Substitutions in an antibody Fv against a clostridial glutaredoxin domain-containing protein

The most distinctive residue of this site is an arginine on a target helix, with a long nonpolar stem and a charged tip that offer an antibody two kinds of contact. The target is a glutaredoxin domain-containing protein from Clostridia, and the sequence used may be just one domain of it.

Target sequence: MIKIYSTSWCPACIKAKRFFDMKGWNYEEINVADKHEDREEVFKVSGQRTVPVVDVNGEIIVGFDKKAIEVAFNK

Starting Fv: VH: QVHLVQSGAEVKEPGSSVTVSCKASGGSFEDLIVSWVRQAPGQGLEWMGGIDVMLDETTSAQRFQGRVTFTADESTTTVYMDLSSLRSDDTAVYYCARFRFERPKKGGRVIRVGLDSWGQGTLVTVSS VL: EIVMTQSPATLSLSSGERATLSCRASRSVGTALAWYQQKPGQAPRLLIYDASTRATGFSARFAGSGSGTEFTLTISSLQSEDSAIYYCQQVLPGLGGTFGQGTKVEIK

Co-folded model of the target and the binder:
Amino acid sequence: MIKIYSTSWCPACIKAKRFFDMKGWNYEEINVADKHEDREEVFKVSGQRTVPVVDVNGEIIVGFDKKAIEVAFNK
Amino acid sequence: QVHLVQSGAEVKEPGSSVTVSCKASGGSFEDLIVSWVRQAPGQGLEWMGGIDVMLDETTSAQRFQGRVTFTADESTTTVYMDLSSLRSDDTAVYYCARFRFERPKKGGRVIRVGLDSWGQGTLVTVSS
Amino acid sequence: EIVMTQSPATLSLSSGERATLSCRASRSVGTALAWYQQKPGQAPRLLIYDASTRATGFSARFAGSGSGTEFTLTISSLQSEDSAIYYCQQVLPGLGGTFGQGTKVEIK
């Protein structure tokens, strides 16, 4: 189960979602646009407010870290 | 839509290399995903691999690993296939083609469409 | 590696007949299967994707079906312009995948 906290305009978020599509990995997108409440969720799960934040089966990966995401997915 | 125009035919010696170009127009180059497919005379289609321009990632079919390289040049909106250590059974028409998938807006599964736009093909002849 | 096997190798029919082409995958590909039409001297054209969705520009006479390992392309009233070689391709994750060896369709 992949969950991504993202915005539609963020380049790294766009690349992360493309990466999931290329792998054929389903994901849930949590769009955190400009709302303060949405960024609070990002902070709660990751300890920081930037996107993307990727949750792979409970393992939190900050940023588009392709290698870390693959390692977490294959666990 | 996307249009793909390839470089001209080539005649090569065994042991040499070839580079085939594939110039793209009619879309965003950064969004482009290109596959390369070859067809030997009288034979079927053989997938060689390709490149995702956005991710700067390549994949090669196992039989070509170590001899094929795919690159992209944003400034000329062109992708390239370089095939090395040529031998006579590499004689073929080489195609570039756009791979496309669709993500439904309503949370459906990603649809893997396939190769929906093709270049005209480039004949590479490797003399025996 | 997923092997795609097409049958028959050649299908010779009269105009107006129904053509049935088979494609079998060595393991399940779900619905990640495309069909292509190729006429002599031309690049292939995408005909069917996602096993059963017809590409723009093709007549409703073309229909794709199947899932998993067994797939069928049907041409419901064969026309002279349908004379071509038809290829299936599995398009599982990655930038594309293996093709079948093709079925040549001819009009008697």

All structures and binding effects here are computed, and only experiments could confirm them. Antibody residues carry HC or LC for heavy or light chain, while residues without a prefix belong to the target. Numbering runs sequentially along each chain and follows no antibody scheme.

At the start, the arginine, Arg18, forms a salt bridge with HC Asp52 and a hydrogen bond to the backbone of HC Asp31. CDR-H2 also covers Lys15 and Phe19 on the same helix and reaches Phe64 and Lys66. CDR-H3 sits over Asp21, and CDR-L3 meets Met22 and Lys23. Each round alters the reference, meaning the best design so far.

1. HC D31S/R103G is expected to hurt binding. In CDR-H1, HC Ser31 keeps the backbone hydrogen bond to Arg18. In CDR-H3, HC Arg103 has a salt bridge with Asp21 and both hydrogen-bonds to and lies against Tyr27, whereas glycine makes no lasting contact. That loss is the likelier cause, although the two substitutions are not tested separately.

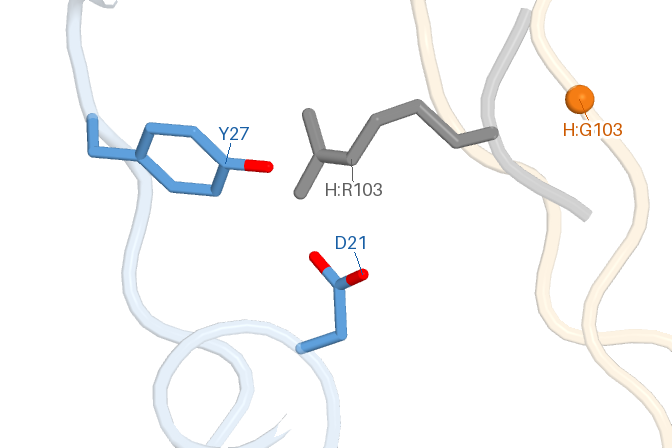
HC R103G beside Asp21 and Tyr27, with the old side chain in gray, the new one in orange and target residues in blue. Only one of the repeated predictions is pictured each time, with dashes for its possible hydrogen bonds; the text follows the consensus of the predictions, so the two can differ.

2. With HC I33F/F101M, the Fv is less likely to bind, by the model. HC Phe33 in CDR-H1 rests on Arg18 as the isoleucine does. HC Met101 in CDR-H3 keeps the phenylalanine's contact with Asp21 but loses Met22. Elsewhere, HC Asp52 picks up Met22 and the HC Leu32 backbone bonds to Arg18, yet these gains bring no net benefit. Either substitution could be responsible.

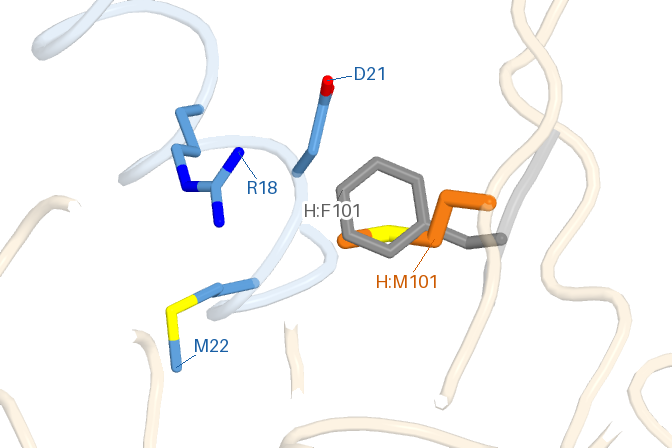
HC F101M with the target's Arg18, Asp21 and Met22.

3. HC D31L/F99G is also predicted to hurt. The backbone bond to Arg18 survives with HC Leu31, position 99 in CDR-H3 has no stable target contact before or after, and HC Asp52 gains Met22. The contacts don't explain the decline. Possibly the phenylalanine supports its loop, or the negative charge at HC 31 is useful near Arg18.

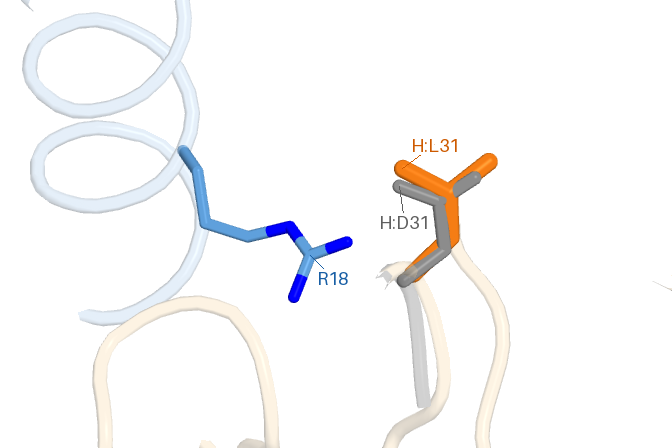
HC D31L next to the target's Arg18.

4. HC L55I with LC P93I is expected to help. HC Ile55 in CDR-H2 keeps the leucine's contacts with Lys15, Arg18, Phe19 and Phe64, and adds a backbone hydrogen bond to Lys66. Nearby, HC Asp52 now packs against Arg18, and HC Glu57 against Phe19 and Met22. In CDR-L3, LC Ile93 only grazes Met22 and Lys23, where the proline rests on Lys23. A snugger CDR-H2 around the branched isoleucine is a plausible reading, though the credit belongs to the pair. This becomes the reference.

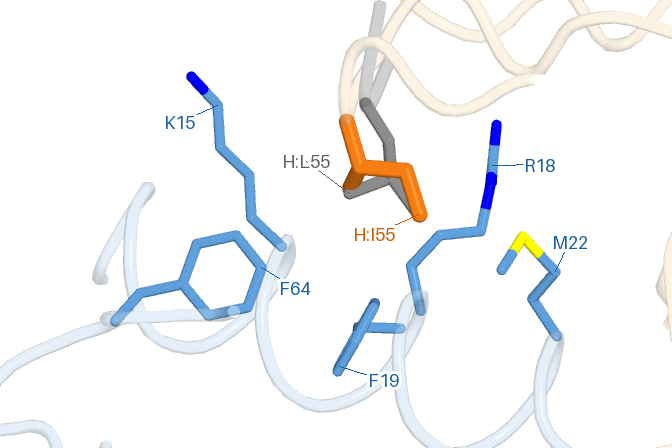
HC L55I among the target's Lys15, Arg18, Phe19, Met22 and Phe64.

5. The model makes LC I93A/G94K less likely to bind than the new reference. LC Ala93 still brushes Met22 and Lys23, and LC Lys94 preserves the glycine's backbone-to-backbone hydrogen bond with Met22. With contacts unchanged, the cause is unclear. Glycine can adopt backbone angles that other residues find costly, so CDR-L3 may be strained.

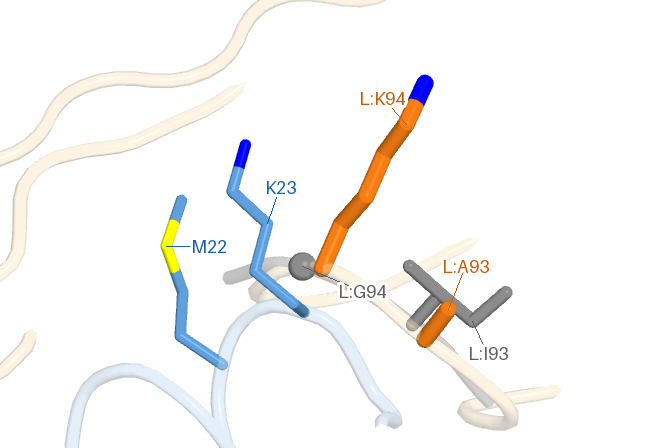
LC I93A/G94K near the target's Met22 and Lys23.

6. HC I33V/D52Y leaves predicted binding about the same. The shorter HC Val33 loses Arg18, and HC Tyr52 lies against that arginine but cannot form the salt bridge. HC Asp31 supplies one instead, giving up its backbone bond. HC Arg103 gains contact with Arg18 as HC Phe101 loses it, and HC Ile55 trades Phe64 for Met22. Arg18 still has an acidic partner, which may be why the changes even out. The reference stays.

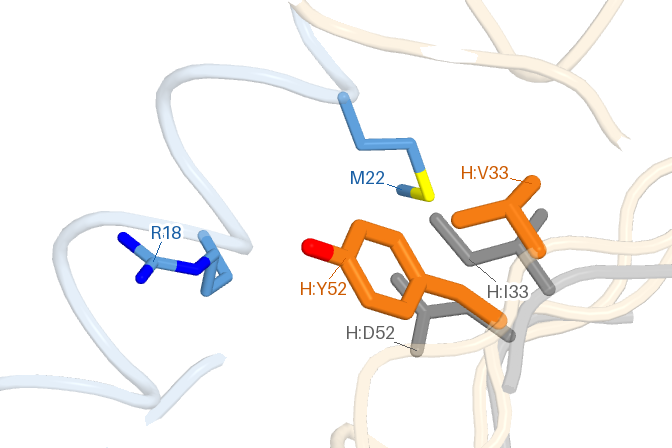
HC I33V/D52Y with the target's Arg18 and Met22.

7. HC L32A/V110I is expected to hurt. HC Leu32 in CDR-H1 has no lasting target contact, and alanine there only skims Arg18. HC Ile110 in CDR-H3 sits against Asp21 just as valine does. Nothing visible is lost at the interface, so one guess is that the leucine helps hold CDR-H1 in shape.

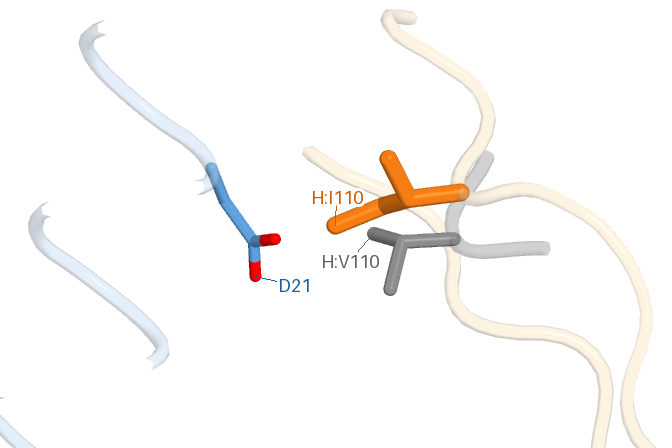
HC V110I beside the target's Asp21.

8. LC I93T/G94L gives an Fv that is less likely to bind, by the model. LC Thr93 drifts out of contact, and LC Leu94 lays its side chain on Met22 and Lys23 in place of the glycine's backbone hydrogen bond. HC Ile55 gains Met22, but HC Glu57 loses its packing against Lys66 and HC Phe101 loses Arg18. The added nonpolar contact seems a poor trade for what is given up.

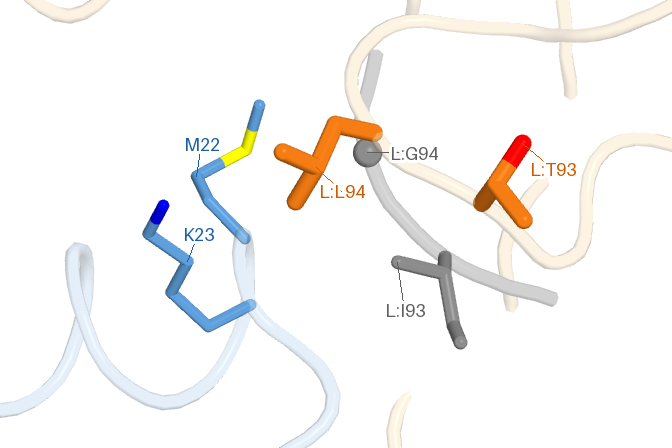
LC I93T/G94L with the target's Met22 and Lys23.

9. HC E30K with LC I93G is predicted to hurt. Position 30 in CDR-H1 stays off the target with either residue. LC Gly93 keeps a faint touch on Met22 but none on Lys23, while HC Ile55 gains Met22. These small shifts settle little. The charge reversal may be unfavorable near a site rich in lysine and arginine, or glycine may loosen CDR-L3.

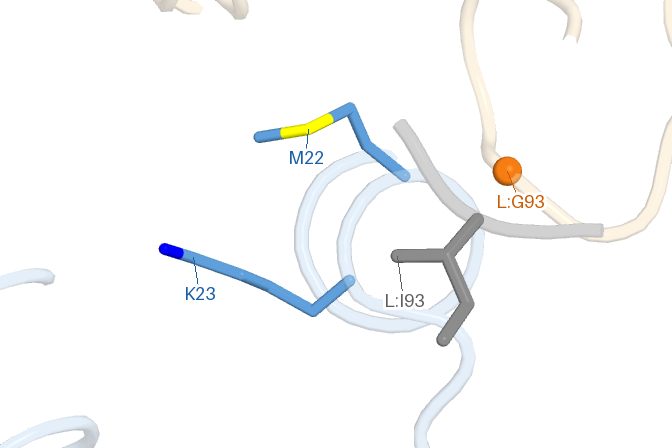
LC I93G near the target's Met22 and Lys23.

10. HC D52W with LC I93D is expected to hurt badly. The model cannot place this Fv on the target with confidence, so there are no new contacts to read. Tryptophan removes the carboxylate that pairs with Arg18 and is bulkier than the tyrosine tolerated in round 6, where HC 33 is also smaller. Aspartate at LC 93 meanwhile puts a charge near Met22. Either could contribute.

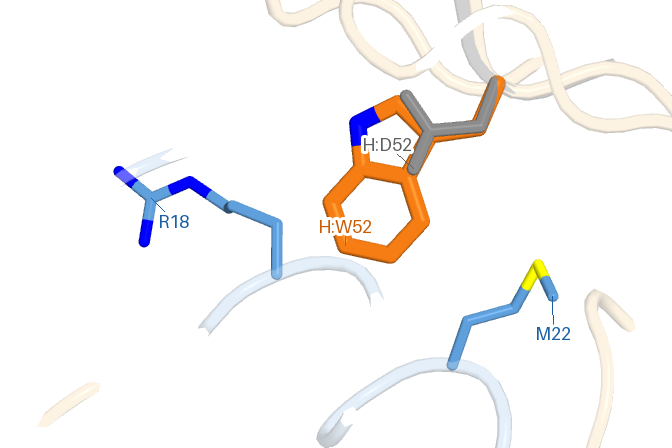
HC D52W with the target's Arg18 and Met22.

11. The model sees little difference with HC F101N and LC I93V. HC Asn101 gives up the phenylalanine's contacts with Arg18 and Asp21, while LC Val93 settles against Lys23. HC Asp52 loses its packing against Arg18 but keeps the salt bridge, and HC Ile55 loses Phe64. Either the ring at HC 101 matters less than its contacts suggest, or the valine compensates. Neither substitution is carried forward.

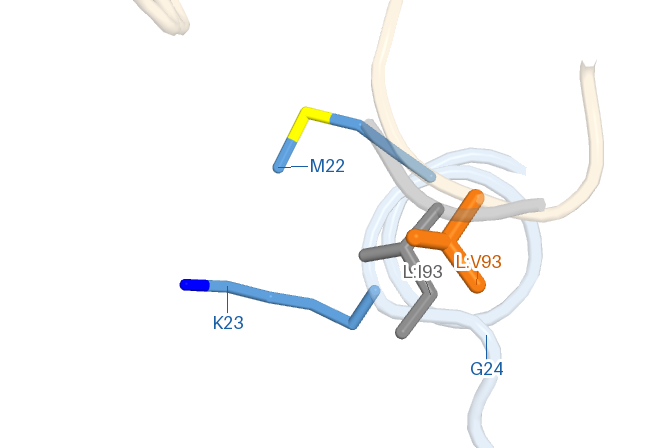
LC I93V beside the target's Met22, Lys23 and Gly24.

12. HC D52S/D56N makes the Fv far less likely to bind, by the model. HC Ser52 offers Arg18 only a hydrogen bond in place of a salt bridge and packing, and the HC Asp31 backbone bond disappears too. HC Asn56 in CDR-H2 stays at the fringe of Lys66, like the aspartate. Two negative charges leave a basic surface at once and, unlike in round 6, no substitute salt bridge appears. An unpaired Arg18 is the likeliest problem.

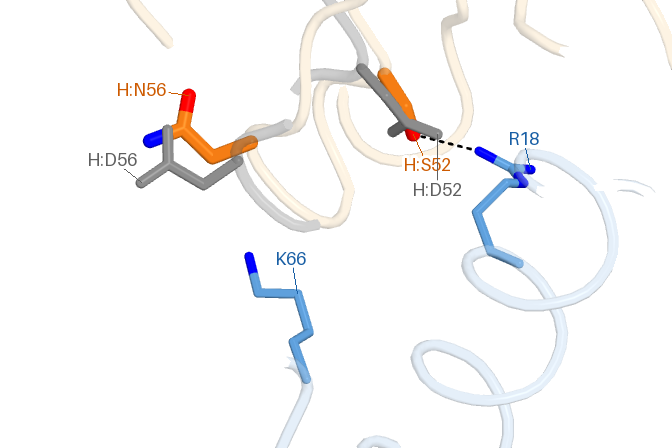
HC D52S/D56N with the target's Arg18 and Lys66.

13. LC I93E/G94R is expected to hurt. LC Glu93 brushes Met22, Lys23 and Gly24 without forming a salt bridge to the lysine. LC Arg94 loses the backbone hydrogen bond and hardly reaches Met22. The long charged side chains find no partners, and the lost bond may add to the cost.

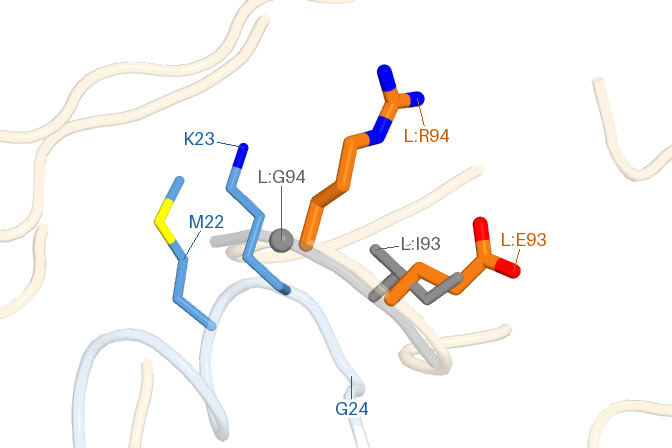
LC I93E/G94R near the target's Met22, Lys23 and Gly24.

14. HC D56H/F101R comes out about level in predicted binding. HC His56 grazes Lys66 as the aspartate does. HC Arg101 keeps contact with Asp21 but brings a positive charge close to Arg18. HC Arg103 now lies against Lys17, another like-charge pairing, and HC Ile55 loses Phe64. The contacts don't show why this is tolerated. The result does suggest that losing the charge at HC 56 is not enough to explain round 12. The reference is unchanged.

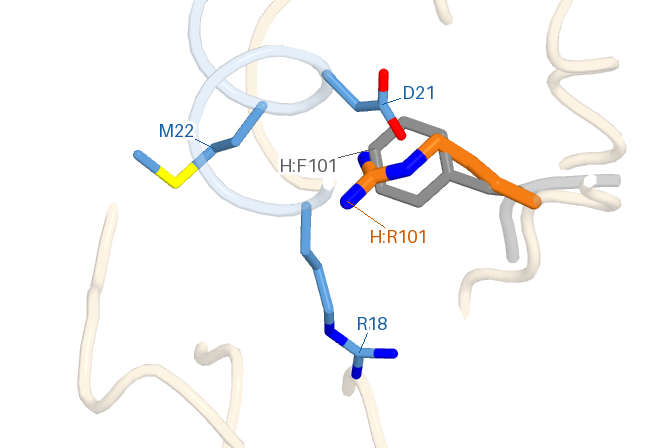
HC F101R with the target's Arg18, Asp21 and Met22.

15. HC E57L with LC L95G is more likely to bind, by the model. HC Leu57 in CDR-H2 gives up the glutamate's salt bridge and packing with Lys66 but stays on Phe19 and Met22, nonpolar residues that suit a leucine. In CDR-L3, LC Gly95 only skims Met22, where the leucine rests on it. HC Ile33 and HC Asp52 gain contact with Met22, and HC Met54 loses Ile14. Trimming the light chain may let the heavy chain close around the methionine, though neither substitution is isolated. Both enter the reference.

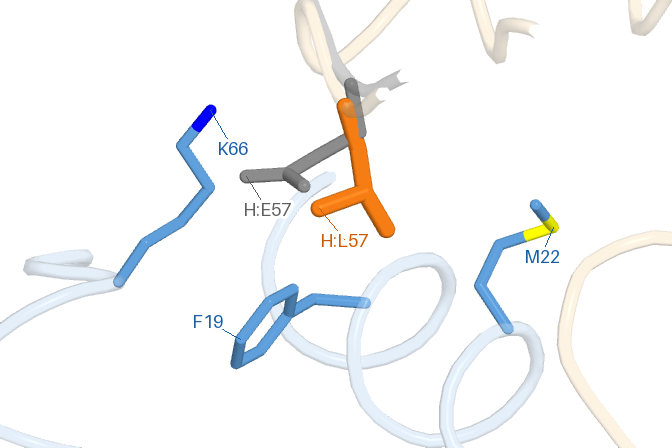
HC E57L with the target's Phe19, Met22 and Lys66.

16. HC D56G with LC G94S is predicted to hurt severely. No reliable bound arrangement emerges. In the reference, the HC Asp56 backbone now hydrogen-bonds to Lys66, and the LC Gly94 backbone to that of Met22. Adding a glycine to one loop and removing one from the other could disturb the geometry behind both bonds, but that is only an inference.

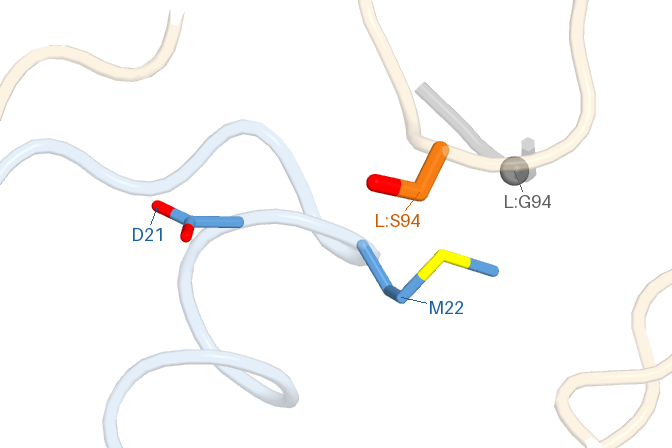
LC G94S, with the variant laid onto the earlier design's pose, near the target's Asp21 and Met22.

The best design overall comes from round 15 and carries HC L55I/E57L and LC P93I/L95G. It is far more likely to bind than the starting Fv, by the model, and its interface is predicted with confidence.

Final Fv: VH: QVHLVQSGAEVKEPGSSVTVSCKASGGSFEDLIVSWVRQAPGQGLEWMGGIDVMIDLTTSAQRFQGRVTFTADESTTTVYMDLSSLRSDDTAVYYCARFRFERPKKGGRVIRVGLDSWGQGTLVTVSS VL: EIVMTQSPATLSLSSGERATLSCRASRSVGTALAWYQQKPGQAPRLLIYDASTRATGFSARFAGSGSGTEFTLTISSLQSEDSAIYYCQQVLIGGGGTFGQGTKVEIK

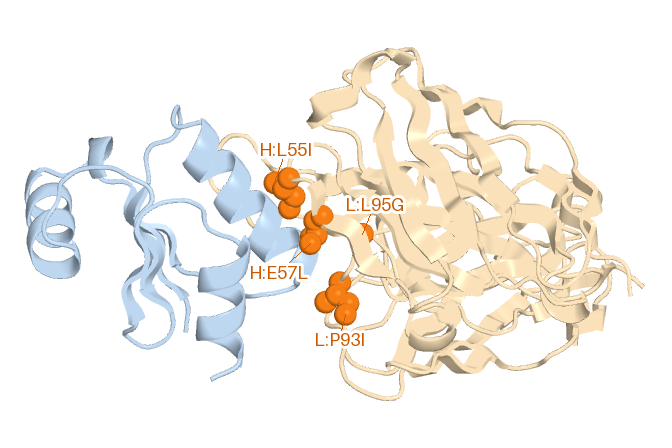
The whole final complex, with the target in pale blue, the Fv in pale orange and side chains that differ from the start as orange spheres.

For this target, the predictions favor an acidic partner for Arg18, best supported as aspartate at HC 52, with HC Ile33, Met54 and Phe101 packed around the arginine and the HC Asp31 backbone bonding to it. They favor aliphatic side chains over the patch around Phe19 and Met22, with isoleucine at HC 55, leucine at HC 57 and an accompanying glycine at LC 95. Lys66 can be met by backbone hydrogen bonds from HC 55 and 56 without a salt bridge. At Asp21, the preferred arrangement keeps the HC Arg103 salt bridge and the HC Arg112 hydrogen bond to the target backbone, while HC 101 is more forgiving.

In CDR-L3, the predictions favor isoleucine or perhaps valine at LC 93 beside Lys23, and glycine at LC 94 against the Met22 backbone. Every variant replacing that glycine fares worse, though always with a second substitution present. The changes to avoid are leaving Arg18 without a carboxylate, putting tryptophan at HC 52, adding charged side chains at LC 93 or 94, and trimming residues such as HC Leu32 or Phe99 merely because they do not touch the target.